# Side-chain changes in a nanobody designed against an Rrf2 family regulator

The starting design was a 119-residue nanobody, modelled with all three complementarity-determining regions (CDRs) against an Rrf2 family transcriptional regulator from the Patescibacteria group. All structures and binding outcomes here are computed predictions, with no experimental affinity measurements behind them.

Target sequence: MSSLFRVSRRCHDGLVFLGLLAERYGSGAFLTVPQAASSSLSGAGYLEQIVGPLREAGMVEARRGPGGGYRLTRDPRTITIGEIVRLLEGPTALVECQAREGCPQKRGCGSRKMWNTLQGRINETLGTMTLAEIA

Starting nanobody: QVQLVESGGGLVQAGGSLRLSCAASGSISSFNIMGWYRQAPGKQRELVAAITRNGVASYADSVKGRFTISRDNAKNTVYLQMNSLKPGDTAVYYCNLNQLPGNRFYSYWGQGTQVTVSS

Here is the predicted structure of the unmutated complex.
Amino acid sequence: MSSLFRVSRRCHDGLVFLGLLAERYGSGAFLTVPQAASSSLSGAGYLEQIVGPLREAGMVEARRGPGGGYRLTRDPRTITIGEIVRLLEGPTALVECQAREGCPQKRGCGSRKMWNTLQGRINETLGTMTLAEIA
Amino acid sequence: QVQLVESGGGLVQAGGSLRLSCAASGSISSFNIMGWYRQAPGKQRELVAAITRNGVASYADSVKGRFTISRDNAKNTVYLQMNSLKPGDTAVYYCNLNQLPGNRFYSYWGQGTQVTVSS
Repeated sequence: MSSLFRVSRRCHDGLVFLGLLAERYGSGAFLTVPQAASSSLSGAGYLEQIVGPLREAGMVEARRGPGGGYRLTRDPRTITIGEIVRLLEGPTALVECQAREGCPQKRGCGSRKMWNTLQGRINETLGTMTLAEIA
Repeated sequence: QVQLVESGGGLVQAGGSLRLSCAASGSISSFNIMGWYRQAPGKQRELVAAITRNGVASYADSVKGRFTISRDNAKNTVYLQMNSLKPGDTAVYYCNLNQLPGNRFYSYWGQGTQVTVSS
């Protein structure tokens, strides 16, 4: 069985991680790597693979030393889920023909039009959801 | 590059109202949030209100029920209607746009507009 929508483990775990940061944003507290790993996320090495793109994008900042760790660089009410998904998943496609060049049934493919329309509506919806809503 | 131009600040008596406007121009991506921050003398800048492209608004607790944020996507303009103003609302108000045009967040700020609420 496969679901209609399949989110990567990296994207799911990244959202969980960002939710933990969002919970702490108002206090200014940092989330340490051991704290993130111990909350049923992946191991510390895998967690760093998730954090790298977020830090490079400027969404998450890191501090070394005692009392350090990770925190959000801005209010979670100002971060959309669409931005997070794009950073962690990259471009998404619902069916293979959306992602590939040259659909074998290019002429008259009504199914491709439907999937493109649905993808656009999904992207629009993700752009209206904020990280604050899932924390 | 994005430029933000605020207007609508001024001096008002407590209980009064003001409407701030902020027009955005330049390269604005489909993943953006616009909003308003404020900074009183000696204090850190704080979020007042934010609004998604599709109109979902968020507010600081201190302004809920008194302030309303809205946006006009055709004009790339965000508005802040401020009612029942209090002396504690006195601050420089900054328009803000956050976006992710590629793989890096950019935050853009206006130059600020002063709001002064007298008792």

Numbering is sequential along each chain, without an antibody scheme. In CDR1, F31 lay against target E83 and G127, and I33 against T78 and T80. Framework L47 covered target D75, R77 and T78. In CDR2, T52 and N54 met target T128, while S58 and the Y59 backbone engaged R77. In CDR3, L100, G102, R104 and F105 worked across target E56, A57, M59, R74, E83, R86 and L87.

All changes were to the nanobody. Each trial was built on and compared with the parent sequence, meaning the best design up to that point.

## Trial 1: R104P

Where R104P was made in CDR3, predicted affinity fell sharply. R104 had hydrogen-bonded to the backbone of target E56, whereas the variant could not be placed reliably. Proline cannot donate that bond and restricts the loop's shape, and either effect may have mattered. The change was discarded.

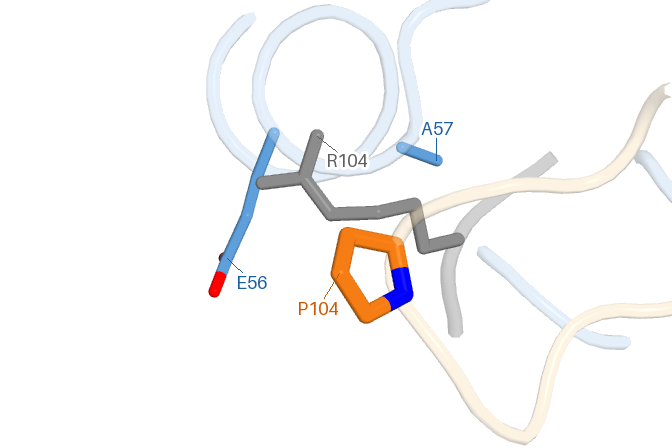
R104P near target E56 and A57, with the old side chain gray, the new one orange and target residues blue. The close-ups each come from a single predicted structure, whose polar contacts are dashed; a bond that most other predictions lack is treated as absent in the text.

## Trial 2: R53N and N54D

With R53N and N54D in CDR2, the nanobody was predicted to bind far worse. R53 had made no steady contact and N54 had rested against target T128; the variant had no dependable binding position. Removing a positive charge and adding a negative one near target E124 may have been unfavorable. Neither change was kept.

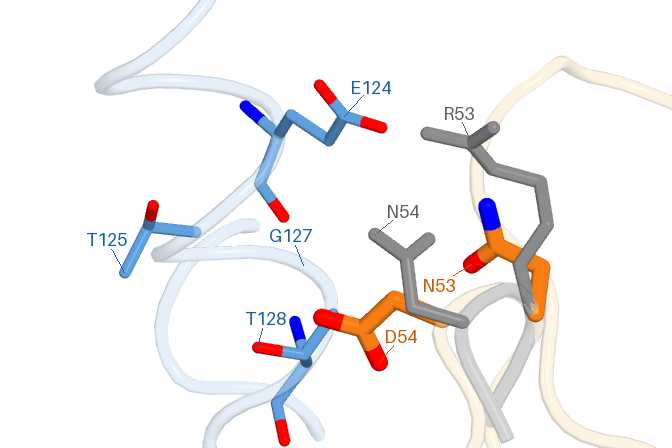
N54D and R53N laid onto the parent's pose, beside target E124, T125, G127 and T128.

## Trial 3: V56S and S58D

The CDR2 variant carrying V56S and S58D was predicted to bind about as well as the parent sequence. V56 had grazed target T128 and E133, and serine brushed only T128. D58 lay against target R77 as serine had, forming no salt bridge despite its complementary charge. The parent sequence stood.

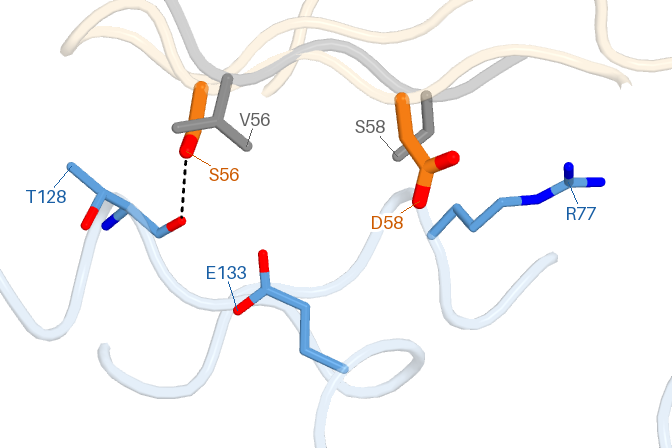
V56S and S58D with target R77, T128 and E133.

## Trial 4: I33V, T52S, V56F and F105P

Where I33V, T52S, V56F and F105P were combined across the CDRs, predicted affinity dropped steeply. No credible complex emerged, leaving their effects unresolved. F105 had lain against target A57, M59, R74 and E83 and shared a backbone hydrogen bond with A57. Proline, which lacks a backbone NH, was a plausible cause, although shortening I33 and T52 or enlarging V56 could also have contributed. All were dropped.

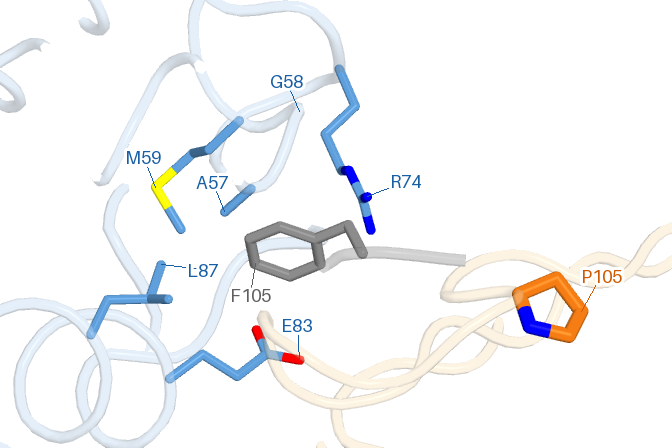
F105P laid onto the parent's pose, among target A57, G58, M59, R74, E83 and L87.

## Trial 5: V56K

With V56K alone, the nanobody was predicted to bind better. Valine had only skimmed target T128 and E133, but the long, positively charged lysine formed a salt bridge with helical E133. This charge pairing was the likely source of the gain, and K56 entered the parent sequence.

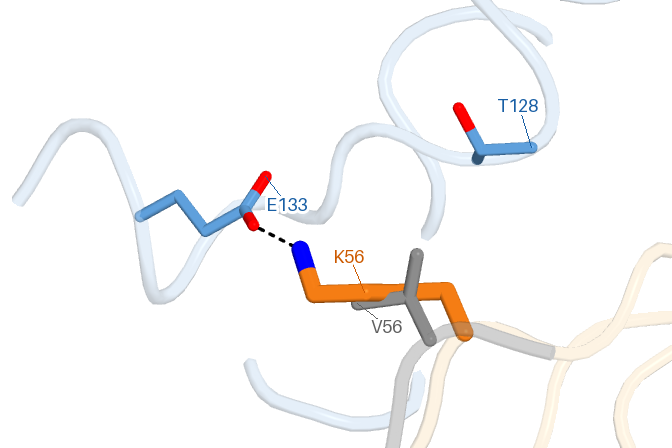
V56K beside target T128 and E133.

## Trial 6: N98Q and N103R

Against the parent sequence, the CDR3 variant with N98Q and N103R had tighter predicted binding. N98 had scarcely reached target R74 and T78; glutamine, longer by a methylene group, hydrogen-bonded to R74 and the T78 backbone. R103, like the asparagine before it, only brushed target E56, A57 and L87. Nanobody N32 also gained a hydrogen bond to target E83. The new bonds offered an explanation, though neither change was tested alone. Both were carried forward.

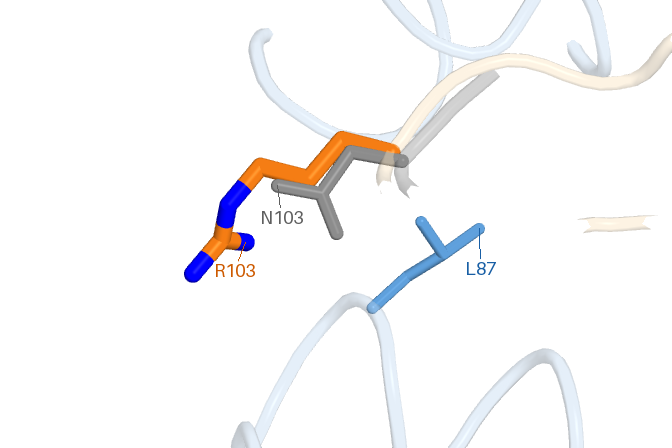
N103R near target L87.

## Trial 7: Q98N and F105V

Where Q98N and F105V were made in CDR3, predicted affinity was roughly preserved. N98 rested against target R74 without glutamine's hydrogen bonds. V105 gave up the aromatic ring's contacts but kept the backbone bond to target A57. Elsewhere, nanobody N32 lost target E83, while F31 gained contact with R86. The ring therefore seemed dispensable in this setting, but the parent sequence was not replaced.

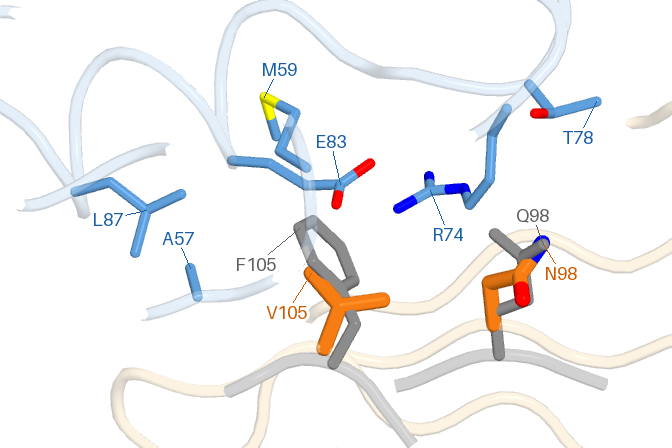
F105V and Q98N with target A57, M59, R74, T78, E83 and L87.

## Trial 8: T52N and N54H

With T52N and N54H in CDR2, the nanobody was predicted to bind worse. T52 had made only light contacts, and N52 gained a hydrogen bond to the target G127 backbone. However, H54 lay against target E124, G127 and T128 without N54's bond to the E124 backbone, and nanobody Q98 lost its bond to target T78. These losses may have outweighed the gain. Both changes were discarded.

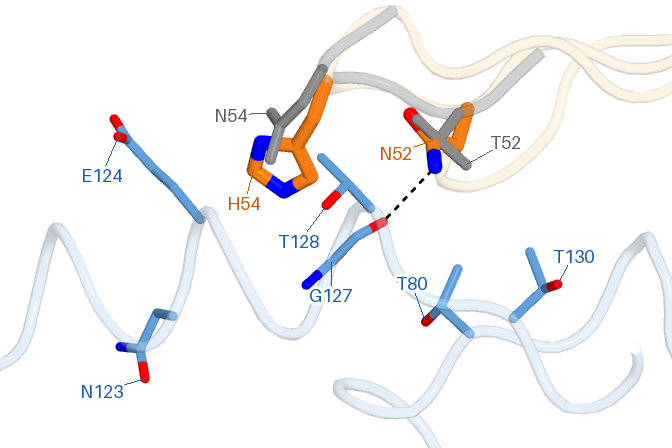
N54H and T52N with target T80, N123, E124, G127, T128 and T130.

## Trial 9: F31N, I33T, Q98N and F105T

The variant with F31N and I33T in CDR1 and Q98N and F105T in CDR3 was predicted to bind more tightly than the parent sequence. F31 had by then no steady contact, and N31 lightly met target T80, E83 and R86. T33 retained isoleucine's contact with target T78 and added a hydrogen bond to its backbone. T105 lost the ring contacts but kept the backbone pairing with target A57 and made a further bond to that backbone. Threonine branches like isoleucine and valine but offers a hydroxyl, which plausibly suited both sites.

N98 again merely rested against target R74, and nanobody N32 and N54 lost their bonds to E83 and E124. No single change could be credited, and all four were adopted.

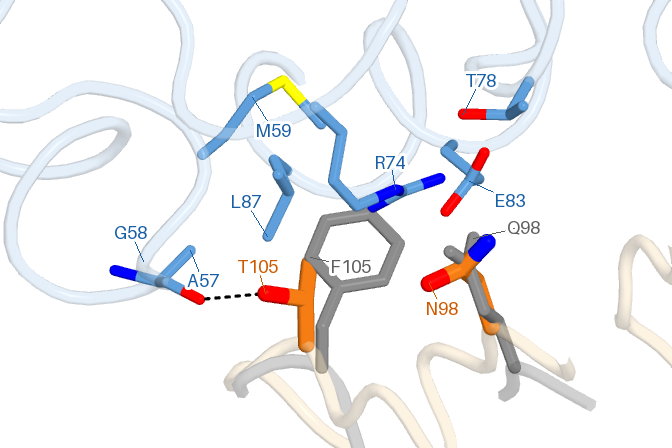
F105T and Q98N with target A57, G58, M59, R74, T78, E83 and L87.

## Trial 10: T52S and N98R

Where T52S in CDR2 and N98R in CDR3 were made, predicted affinity fell heavily, and the variant could not be positioned with confidence. N98 had lain against target R74, so arginine may have brought crowding and charge repulsion. T52's contacts had been light, but T52S had also featured in the poor fourth trial and could not be cleared. Neither was retained.

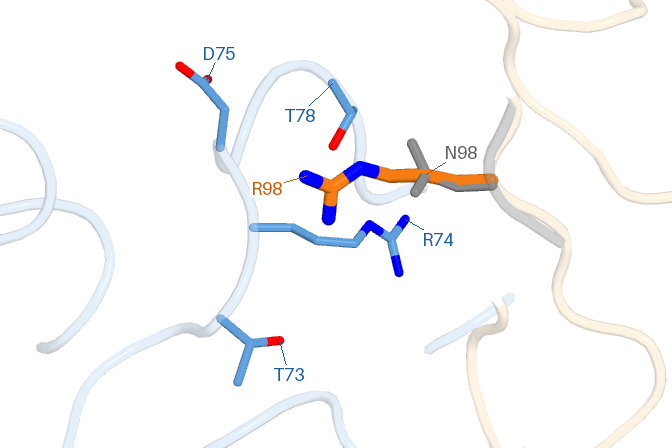
N98R laid onto the parent's pose, near target T73, R74, D75 and T78.

## Trial 11: N31Y and L100I

With N31Y in CDR1 and L100I in CDR3, the nanobody was predicted to bind less well. Y31 exchanged asparagine's light contacts for contact with target G82. I100 still met target E83 and L87 but lost leucine's packing and backbone hydrogen bond with R86. Branching closer to the backbone may have fitted this helix less well. The parent sequence remained.

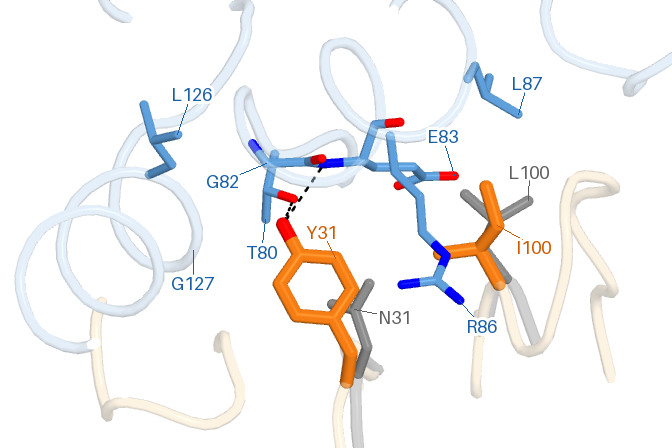
L100I and N31Y with target T80, G82, E83, R86, L87, L126 and G127.

## Trial 12: S58T and S107R

Relative to the parent sequence, the variant with S58T in CDR2 and S107R in CDR3 had much weaker predicted binding. T58 kept serine's contact with target R77. Whereas S107 had grazed target R74, R107 lay against it and bonded to the T73 backbone. Nanobody N54 regained its bond to target E124, but T33 and Y59 lost theirs to T78 and R77. Arginine beside R74 may have displaced the interface. Both changes were rejected.

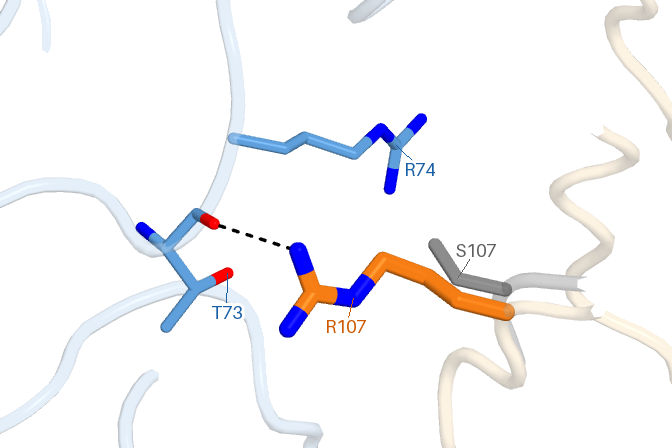
S107R beside target T73 and R74.

## Trial 13: L100Q and R103Y

Where L100Q and R103Y were made in CDR3, predicted affinity declined. Q100 bonded to the target E83 backbone but lost leucine's contact with L87 and backbone bond to R86. Y103 met target G90 instead of brushing A57 and L87. Nanobody T105 gained a bond to target E83 but lost its backbone pairing with A57, and T33 separated from T78. Giving up nonpolar contact at L87 may have shifted the loop. Neither change was kept.

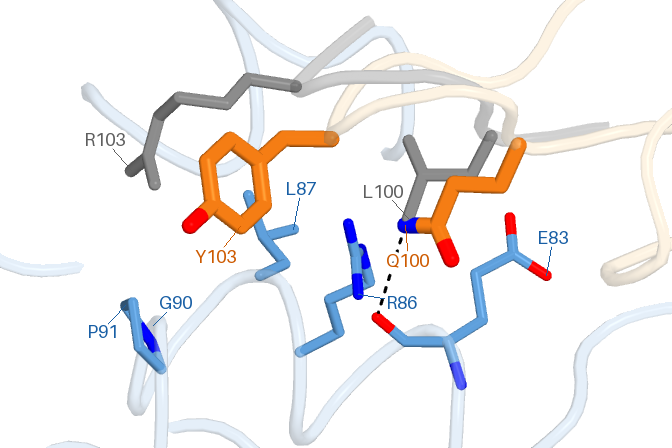
L100Q and R103Y with target E83, R86, L87, G90 and P91.

## Trial 14: R53Y and P101R

With R53Y in CDR2 and P101R in CDR3, the nanobody was predicted to bind better. Neither new residue made steady contact, and of the old ones only P101 had brushed the target, at R86. Nanobody T52, however, settled against target T80 and bonded to the G127 backbone, while N54 moved from T128 to G127. L100 lost its backbone bond to R86. Direct contacts did not explain the gain, which may have reflected altered loop shape. Both changes were carried forward.

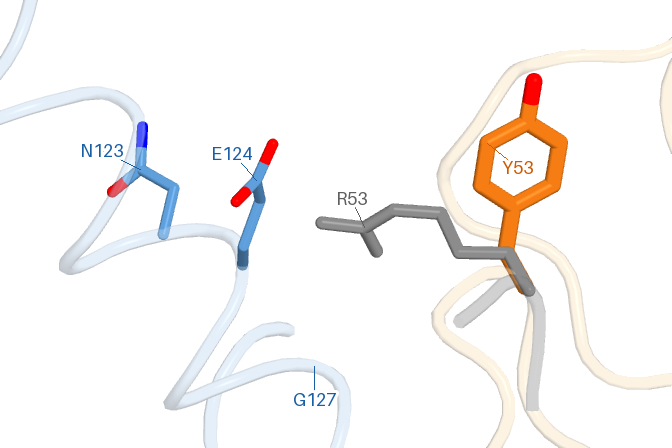
R53Y near target N123, E124 and G127.

## Trial 15: T52R

The CDR2 variant T52R was predicted to bind far more weakly than the parent sequence. Arginine spread across target T80, T128 and T130 but lacked threonine's bond to the G127 backbone. Nanobody T33 also lost target T78, and N54 lost G127. The long side chain probably pushed its neighbors out of place, and it was discarded.

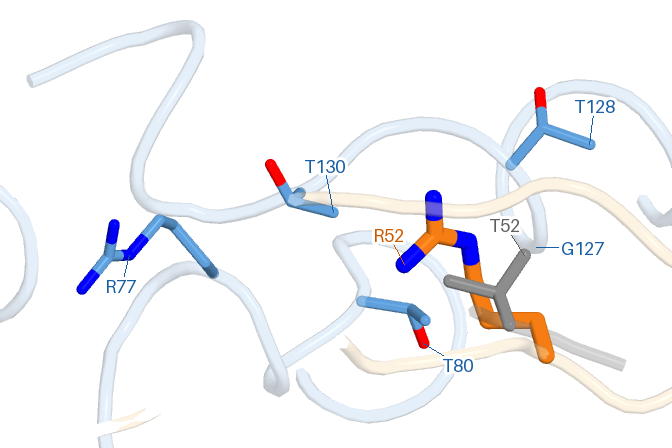
T52R among target R77, T80, G127, T128 and T130.

## Trial 16: A50L

Where A50L was made in CDR2, predicted affinity dropped sharply. Alanine had made only slight contact with target R77 and T78, yet the leucine variant yielded no reliable complex. That slight contact probably marked a tight space with little room for a larger side chain. Alanine was retained.

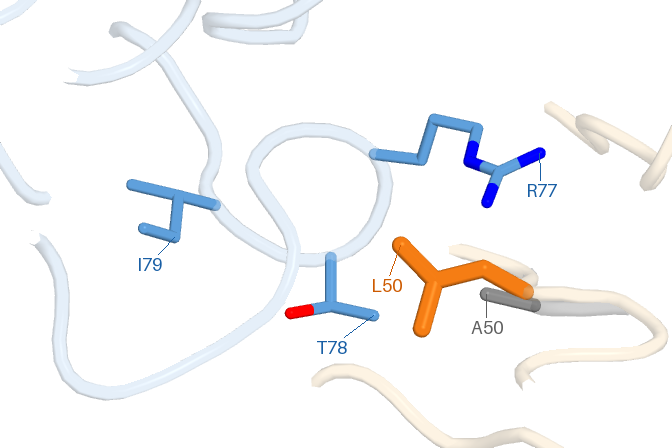
A50L laid onto the parent's pose, beside target R77, T78 and I79.

## Trial 17: T52I and S58N

With T52I and S58N in CDR2, the nanobody was predicted to bind worse. I52 met target T80 and T128 but, lacking a hydroxyl, did not reproduce threonine's bond to G127. N58 preserved the contact with target R77. Nanobody N54 shifted from target G127 to T128 and K56 bonded to the T128 backbone, while T33 lost its bond to T78. The resemblance to T52R suggested that position 52 was responsible, without proving it. Neither change was adopted.

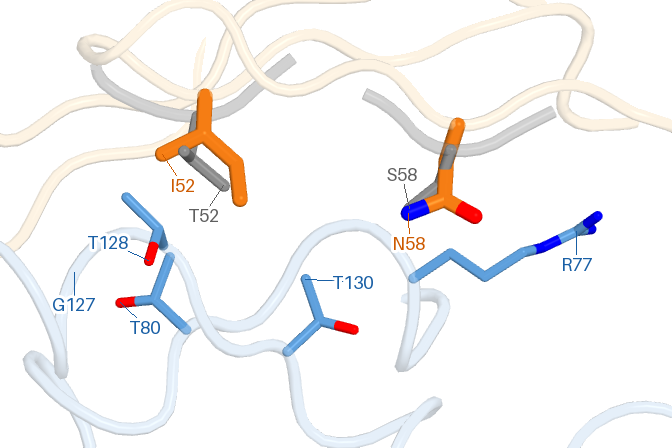
T52I and S58N with target R77, T80, G127, T128 and T130.

## The final design and the target's preferences

The best design came from trial 14 and carried F31N, I33T, R53Y, V56K, P101R, N103R and F105T, with position 98 back at asparagine. Its interface was modelled with confidence, and its predicted binding was far better than that of the start.

Final nanobody: QVQLVESGGGLVQAGGSLRLSCAASGSISSNNTMGWYRQAPGKQRELVAAITYNGKASYADSVKGRFTISRDNAKNTVYLQMNSLKPGDTAVYYCNLNQLRGRRTYSYWGQGTQVTVSS

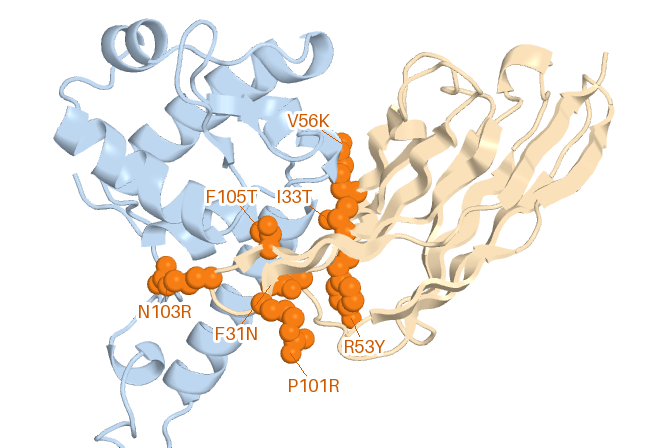
The final complex, with the target pale blue, the nanobody pale orange and side chains differing from the start as orange spheres.

The predictions favored small polar side chains facing the target's backbone: threonine at nanobody position 33 for T78, at 52 for G127 and at 105 for A57. They favored lysine at 56, opposite target E133, which was the only improvement isolated to one change. Leucine appeared best suited to position 100, against target E83, R86 and L87. Nanobody L47, S58 and the Y59 backbone held the region around target R77, N54 lay against E124 and G127, and either asparagine or glutamine served at 98 beside R74.

The predictions most clearly disfavored bulk at 50, arginine at 52 and proline at 104. Less certainly, because they came with other changes, they disfavored proline at 105, aspartate at 54, and arginine at 98 or 107 near target R74. New contacts seldom improved predicted binding when they came at the expense of the hydrogen bonds to target R77, T78 or A57.